# An antibody Fv against a DUF2505 protein from Actinopolyspora

The binder covered a charged helical face, a neighboring strand and an arginine-bearing loop on the target, a DUF2505 domain-containing protein from Actinopolyspora. Every structure and outcome described here was predicted by computation, and none was tested experimentally.

Target sequence: MHNGNLRRMTRRIEHHSMSRRPAARIHAALTDADCLRERLGAAKDGTAEVVSHTVTEHETRFQLRQRLPEGELPTVIRGVLGGAPLLERSESWRVREEGHFVGEVAATLRRVPSTITGSLWLRDLTPAERSVPEGASEEERPRISEFALRGEVAVHLPFLSERAEELLAGQLELVIEREREIIADWLRRGG

Starting Fv: VH: QVQLVQSGAEVKKPGSSVKVSCKSSGGSIKRDIFSWVRQAPGQGLDWMGGIRPILGYKAYAQKFQGRVTISADIFSNTAYMELNSLTSEDTAVYFCARARKNQYGYSMDVWGQGTTVTVSS VL: QSALTQPPAVSGTPGQRVTISCSGSDSDIEYYFINWYQQFPGTAPKLLIYSDDKRPSVVPDRFSGSKSGTSASLAISGLQSEDEAEYYCAAQEGYSPTAVFGGGTQLTVL

Here is the predicted structure of the unmutated complex.
Amino acid sequence: MHNGNLRRMTRRIEHHSMSRRPAARIHAALTDADCLRERLGAAKDGTAEVVSHTVTEHETRFQLRQRLPEGELPTVIRGVLGGAPLLERSESWRVREEGHFVGEVAATLRRVPSTITGSLWLRDLTPAERSVPEGASEEERPRISEFALRGEVAVHLPFLSERAEELLAGQLELVIEREREIIADWLRRGG
Amino acid sequence: QVQLVQSGAEVKKPGSSVKVSCKSSGGSIKRDIFSWVRQAPGQGLDWMGGIRPILGYKAYAQKFQGRVTISADIFSNTAYMELNSLTSEDTAVYFCARARKNQYGYSMDVWGQGTTVTVSS
Amino acid sequence: QSALTQPPAVSGTPGQRVTISCSGSDSDIEYYFINWYQQFPGTAPKLLIYSDDKRPSVVPDRFSGSKSGTSASLAISGLQSEDEAEYYCAAQEGYSPTAVFGGGTQLTVL
């Protein structure tokens, strides 16, 4: 129902996951330039790249060009793109305190008028937040860290905005999951 | 509700290849991980590799790297595993399994019935 | 090569509690979530425990999992003859579909 006087909600994207690894180890992989290249190296056409990467005492900031899977995009959009969408992405991470990191992401699709934004956090859970496994003593609460993203997608196309936003949001959530999987493999290999 | 049905038993000669199919009913294979696990007679479970069909992402166990190809066809809702250069040591039951993600990780919560592959001269 | 080590066999009598251990060859087991699978002869494995200590609703609550730093355990309380099976632990990184299985433990109910 499109009543032009109501604010049209953008499509939300969300991700939440847990790990037994310390947040600092995950943050190092998330922001590592070689790990970024490995995540981007999944693209076939050589257009994917780390455009910039800067590190200061309190912040790591990078810009990427990244191909997305073609997936479930509407046929008319796939026709306009001529292939897998190219995402232009800017991401930054700040250290809040030991074991607690916050980040921001902004992105657009080339050739599709779009706005993608997100807030990120990565932190070790406190001992009080950790569950006690069955059979384990409370003194041996396993380490857990959490990673979360909350974001929004808007696509500015006549007649197709809501469907395009929905499909793009779904694809972005899968890309987030794929990147988490690649990061996990990177860490398992000693990276 | 989801069920995985695998292709039937196969008898193969050394040096040949086998391709096992795994069709999902009751749900799309698109967003899950599909793994292949084999079990030689009297032996344990041996993870071979997996695929997430919507993304095309694949992982292979080092032991099988270069000999195994895992693929999926989202349209037919079917995953495939092809193993090349067979030897008698590849005689085993080959299982497919759906690995579903929760916030803590993956687990293989649905398994196919298994496909017996016998490699003999 | 990282491998998960399980005792090859354990036994118990009906009503007893038994445990099956699972340990890694290196210190990295603390970074994985451990799943447990049950397999009866001639059948496919079945998920018993996931994410160290979570139980699917169809699995009786006498099955429980735990992990302490360097090892994981499956506990079966109130042992029943139907529990006679082979049990596998598997290690999975929280974000990776890659899995490594233990060698398996045959449980015999006497």

Residues are numbered sequentially along each chain, with no antibody scheme. Binder residues are labeled heavy or light.

At the start, heavy CDR-H2 lay against the target helix from Leu174 to Asp185. CDR-H3 met the target strand around Met18, while light CDR-L1 and CDR-L2 faced target Arg20 and Arg21. CDR-L3 spanned the strand and helix. Each round mutated the running best, initially this starting design.

## CDR-H3 and the target strand

In round 1, heavy Q103E was neither favored nor disfavored by the calculation, so the running best stood. Like the glutamine, the glutamate hydrogen-bonded to target His16 and paired its backbone with that of Met18. It also rested against both residues. A backbone bond needs no particular side chain, and the two are similar in shape, which may explain the tolerance.

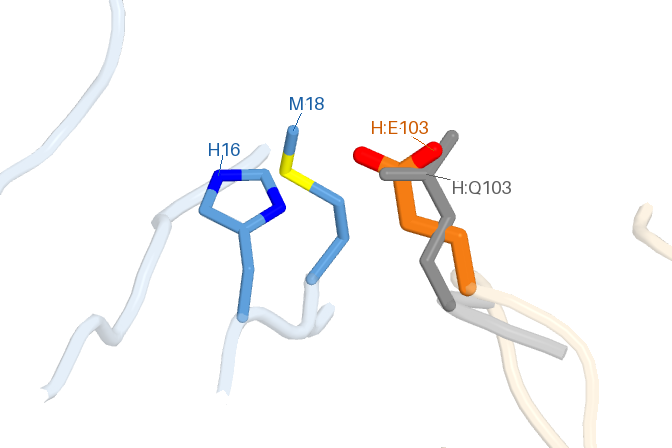
Heavy Q103E beside target His16 and Met18, with the old side chain gray, the new one orange and target residues blue. The close-ups each come from a single predicted structure, whose polar contacts are dashed; the description keeps to bonds found in a majority of the models.

Heavy Y104R, in round 2, was strongly disfavored. Heavy Tyr104 had lain against target Met18, and the variant had no reliable pose. Aromatic rings pair well with methionine, and a flexible, charged arginine was probably a poor substitute.

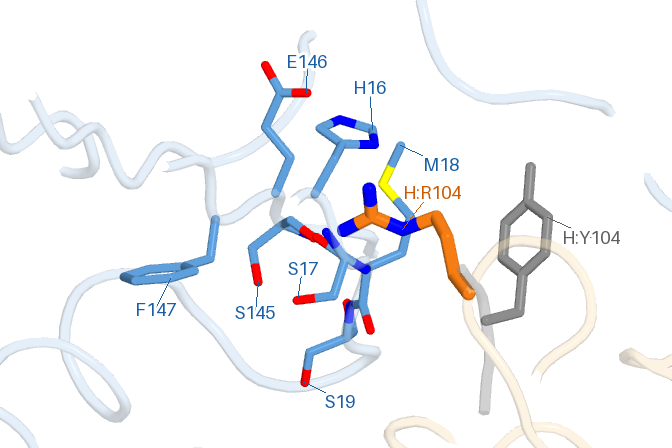
Heavy Y104R laid onto the earlier pose, near target His16 to Ser19 and Phe147.

## The light chain and the target's arginines

Round 3 tested light E93P, which the calculation disfavored. Light Glu93 had formed a salt bridge with target Arg21 and touched Ala184, whereas proline made no lasting contact. The pose shifted, costing the salt bridges from heavy Arg31 to target Glu72 and from heavy Arg52 to target Glu181. New contacts from heavy Gln103 and Tyr106 apparently did not compensate. Either the lost charge or proline's backbone constraint could have been responsible.

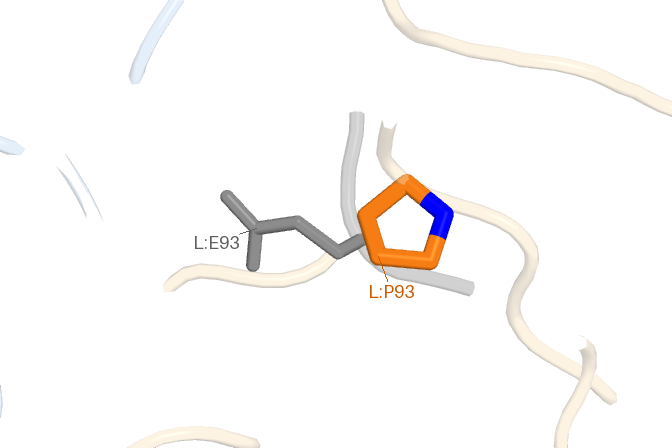
Light E93P, with the old binder laid onto the new pose and no target residue near enough to draw.

Light Y32F/D52Q/T98I followed in round 4 and was heavily disfavored. Light Tyr32 had leaned on target Arg188, light Thr98 had hydrogen-bonded to it, and light Asp52 had paired with target Arg20. Two hydroxyls and a negative charge were removed together, so the uncertain pose that resulted could not be traced to one mutation.

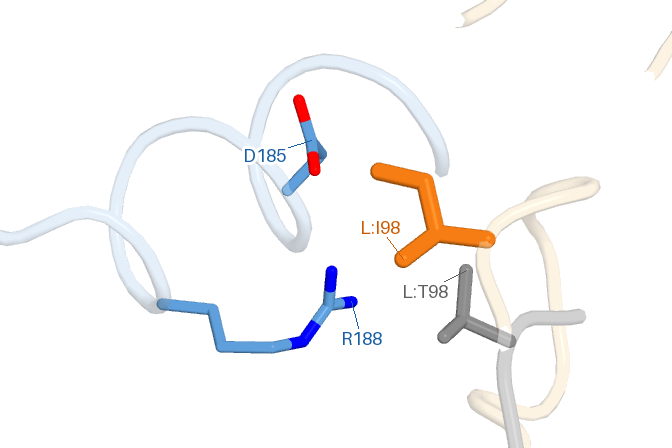
Light T98I near target Asp185 and Arg188.

In round 5, light D52M alone was strongly disfavored. Methionine could not replace the aspartate's salt bridge to target Arg20, and the complex could not be placed with confidence. Light Lys67 also lay near Arg20, so the acid may have been offsetting repulsion between those positive charges.

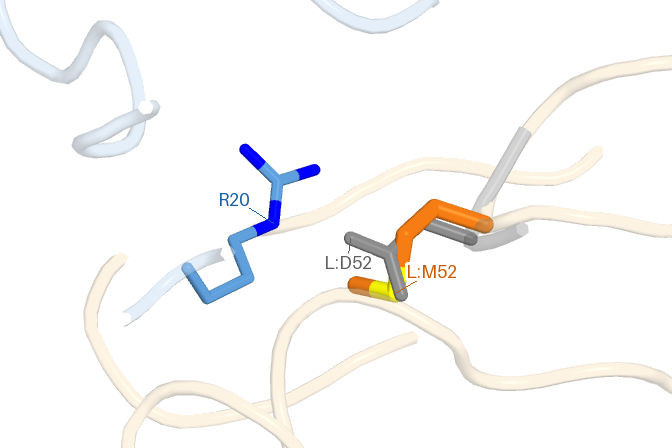
Light D52M laid onto the earlier pose, beside target Arg20.

The calculation also sharply disfavored light S96F in round 6. Light Ser96 had hydrogen-bonded to target Asp185 and Arg188. A phenyl ring offers no hydroxyl and probably crowded this polar spot, although the variant's pose was too uncertain to show it.

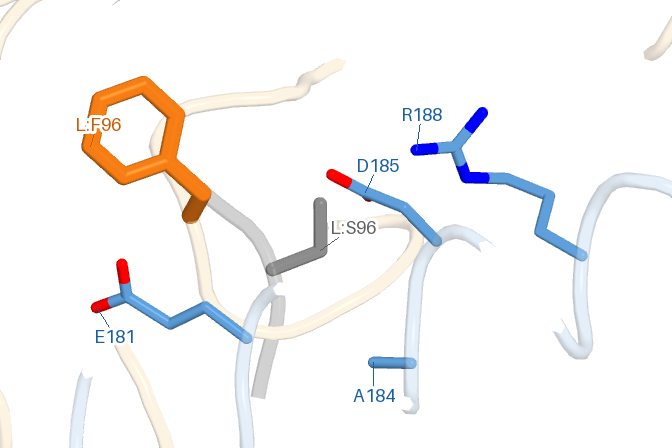
Light S96F laid onto the earlier pose, near target Glu181, Ala184, Asp185 and Arg188.

Round 7 combined light Y31F/F33I/D52E and was disfavored by a wide margin. Light Tyr31 had rested on target Arg21, light Phe33 on Ser19 and Arg20, and light Asp52 had bridged to Arg20. No dependable pose emerged even though position 52 stayed acidic. Glutamate's extra length or the lost ring at 33 might have mattered, but the effects were not separated.

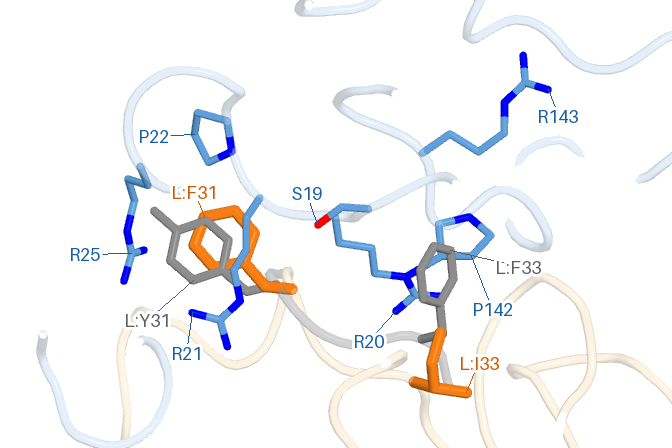
Light Y31F/F33I near target Ser19, Arg20, Arg21, Arg25 and Arg143.

## Aromatic and charged contacts across both chains

Heavy R31Y with light E30L/Y95L, in round 8, was strongly disfavored. Heavy Arg31 had paired with target Glu72 and touched Leu174, while light Glu30 had only grazed target Arg20 and Arg143. Light Tyr95 had linked strand and helix, hydrogen-bonding to target Ser17 and the Met18 backbone and lying against Arg180 and Glu181. Losing that ring was one plausible cause among several for the unresolved pose.

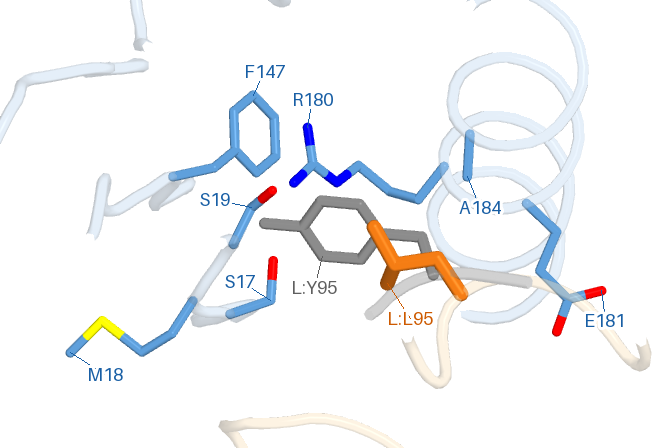
Light Y95L among target Ser17, Met18, Ser19, Phe147, Arg180, Glu181 and Ala184.

Round 9 tried heavy Y104V, and the calculation strongly disfavored it. Valine kept a nonpolar group where tyrosine had covered target Met18, yet gave no reliable pose. Together with the arginine result, this suggested that the site needed the reach and flat face of a ring.

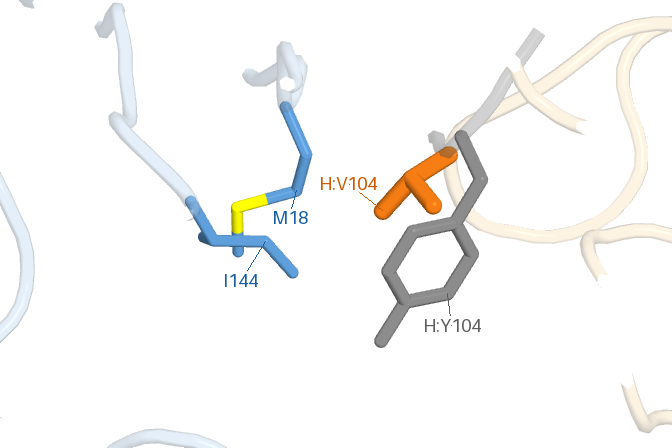
Heavy Y104V laid onto the earlier pose, beside target Met18 and Ile144.

Light F33Q was markedly disfavored in round 10, again without a settled pose. Light Phe33 had lain along target Ser19 and Arg20. A polar side chain might seem to suit those neighbors, but the ring probably supplied a broad contact surface that glutamine could not.

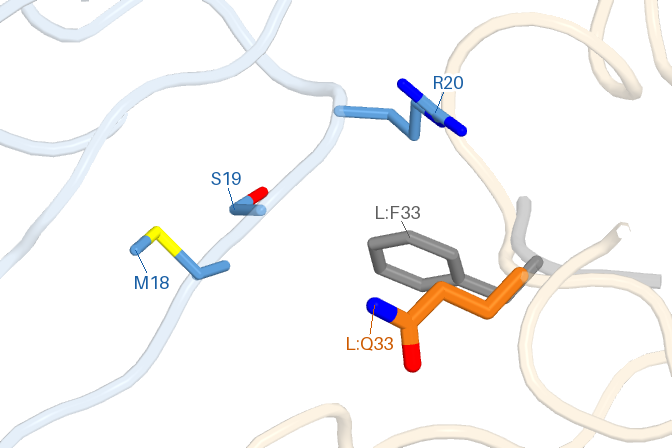
Light F33Q laid onto the earlier pose, near target Met18, Ser19 and Arg20.

## CDR-H2 and the target helix

In round 11, heavy R52Q/Y104V with light R55Y was heavily disfavored and left the pose uncertain. Heavy Arg52 had bridged target Glu177 and Glu181, whereas light Arg55 had made no consistent contact. Because heavy Y104V had already been very costly alone, this round said little about either arginine.

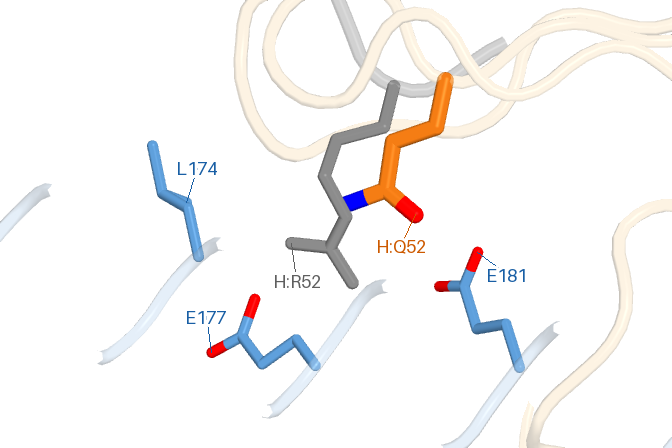
Heavy R52Q near target Leu174, Glu177 and Glu181.

Heavy Y57R, in round 12, was favored by the calculation and became the running best. The tyrosine had touched target Ile182 and hydrogen-bonded to Asp185. The arginine lay along Glu181 and formed salt bridges with both Glu181 and Asp185, acids one helical turn apart. That charge match apparently outweighed losses elsewhere: heavy Tyr106 no longer rested on target Glu181, light Tyr32 left Arg188, and light Glu93 lost its salt bridge to Arg21.

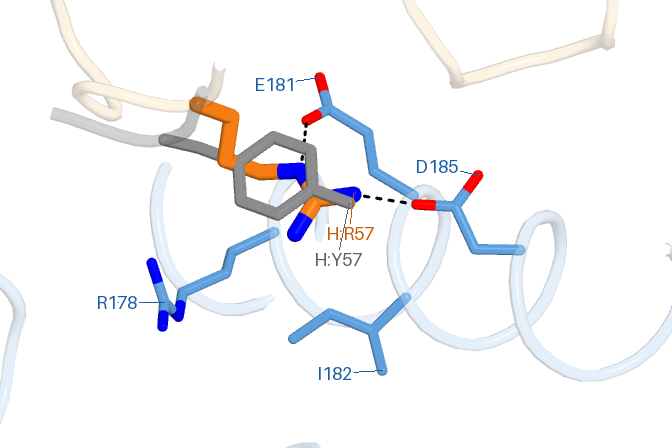
Heavy Y57R beside target Arg178, Glu181, Ile182 and Asp185.

Round 13 added heavy L55F to that design, and the calculation showed no preference, so leucine stayed. Both side chains contacted target Leu174 and Arg178, and the ring also reached Glu177. The site seemed to accept either nonpolar shape without rewarding extra bulk.

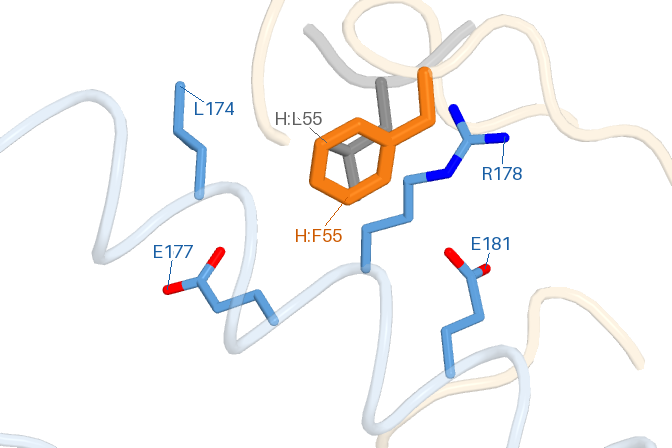
Heavy L55F against target Leu174, Glu177, Arg178 and Glu181.

Heavy L55R/Y104N with light Y95S was strongly disfavored in round 14, and no convincing pose remained. In the running best, heavy Leu55 had touched target Leu174 and Arg178, heavy Tyr104 had covered Met18 and Ile144, and light Tyr95 had contacted Ser17, Arg180 and Glu181. Removing both rings and placing a positive charge near Arg178 could each have contributed.

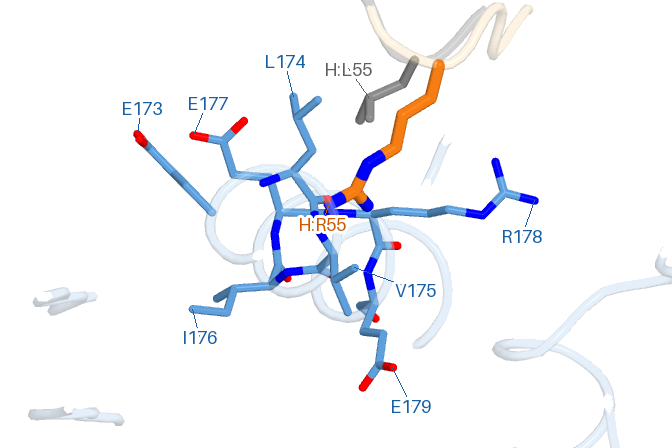
Heavy L55R laid onto the earlier pose, along target Glu173 to Glu179.

## CDR-H3, CDR-L1 and CDR-L3 at the helix and loops

Round 15 brought heavy K101R with light Y31D/T98H, which the calculation favored, making it the new running best. Heavy Lys101 had only brushed target His15 and Glu177, but arginine formed a salt bridge with Glu177. Light Asp31 kept the tyrosine's contact with target Arg21 and added salt bridges to Arg21, Arg25 and Arg143. Light His98 lay against target Arg188, where the threonine had by then lost steady contact.

Nearby, light Glu30 paired with target Arg143, light Tyr32 hydrogen-bonded to Arg21, and light Glu93 regained its salt bridge to Arg21. Better charge matching was a likely explanation, though no single mutation could be credited.

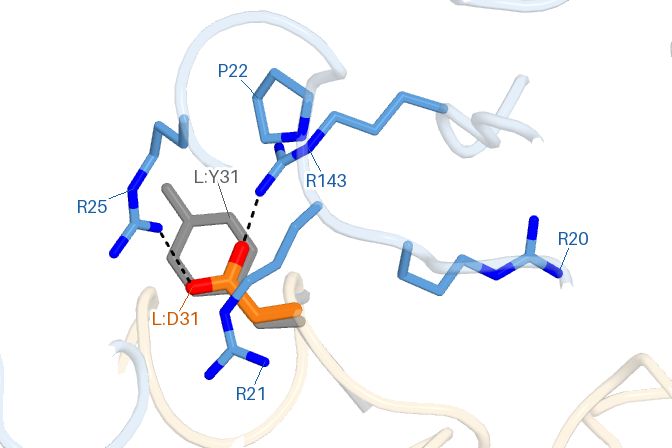
Light Y31D among target Arg20, Arg21, Pro22, Arg25 and Arg143.

Light Y95F, in round 16, was neither favored nor disfavored and was not carried forward. Phenylalanine still lay against target Ser17 and Arg180, but lost the hydrogen bond to Ser17 and the contact with Ser19. The hydroxyl therefore appeared dispensable. The ring may have mattered more, although leucine and serine were tried here only alongside other mutations.

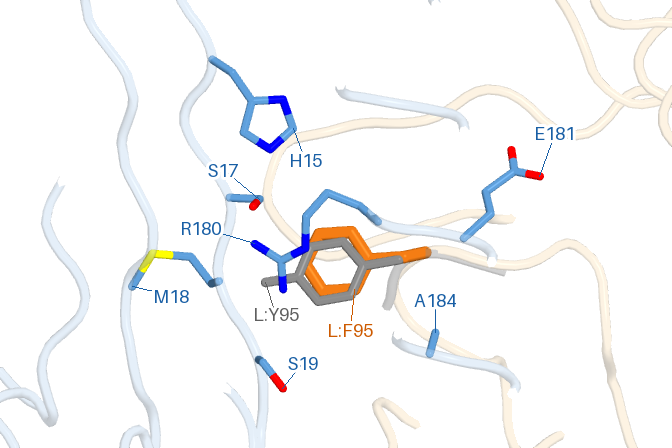
Light Y95F near target Ser17, Met18, Ser19, Arg180 and Glu181.

## The complex as a whole

The best design overall came from round 15 and carried heavy Y57R/K101R and light Y31D/T98H. The calculation strongly favored it over the start, with moderate confidence in its predicted interface.

Final Fv: VH: QVQLVQSGAEVKKPGSSVKVSCKSSGGSIKRDIFSWVRQAPGQGLDWMGGIRPILGRKAYAQKFQGRVTISADIFSNTAYMELNSLTSEDTAVYFCARARRNQYGYSMDVWGQGTTVTVSS VL: QSALTQPPAVSGTPGQRVTISCSGSDSDIEDYFINWYQQFPGTAPKLLIYSDDKRPSVVPDRFSGSKSGTSASLAISGLQSEDEAEYYCAAQEGYSPHAVFGGGTQLTVL

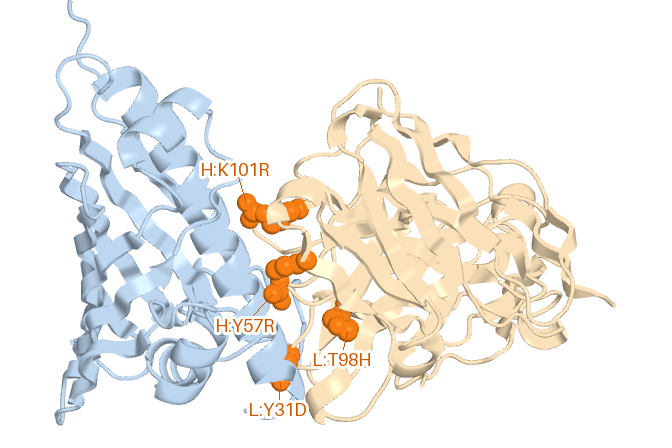
The final complex, with the target pale blue, the binder pale orange and side chains that differ from the start as orange spheres.

The predictions favored matching two oppositely charged patches on the target. Its helical acids Glu177, Glu181 and Asp185 suited arginines at heavy 52, 57 and 101, with 57 the only one tested alone. Its Arg20, Arg21, Arg25 and Arg143 suited acids at light 30, 31, 52 and 93, where single mutations supported keeping Asp52 and Glu93.

Between these patches, the predictions favored rings at heavy 104 and light 33 against the target's Met18 to Arg20 stretch, and accepted tyrosine or phenylalanine at light 95. Heavy 55 took leucine or phenylalanine against target Leu174, and heavy 103 took glutamine or glutamate while keeping its backbone bond to Met18. Light 96 suited a small polar side chain beside target Asp185. The changes they argued against were nonaromatic replacements at heavy 104 or light 33, loss of the acid at light 52, proline at light 93 and a bulky nonpolar group at light 96.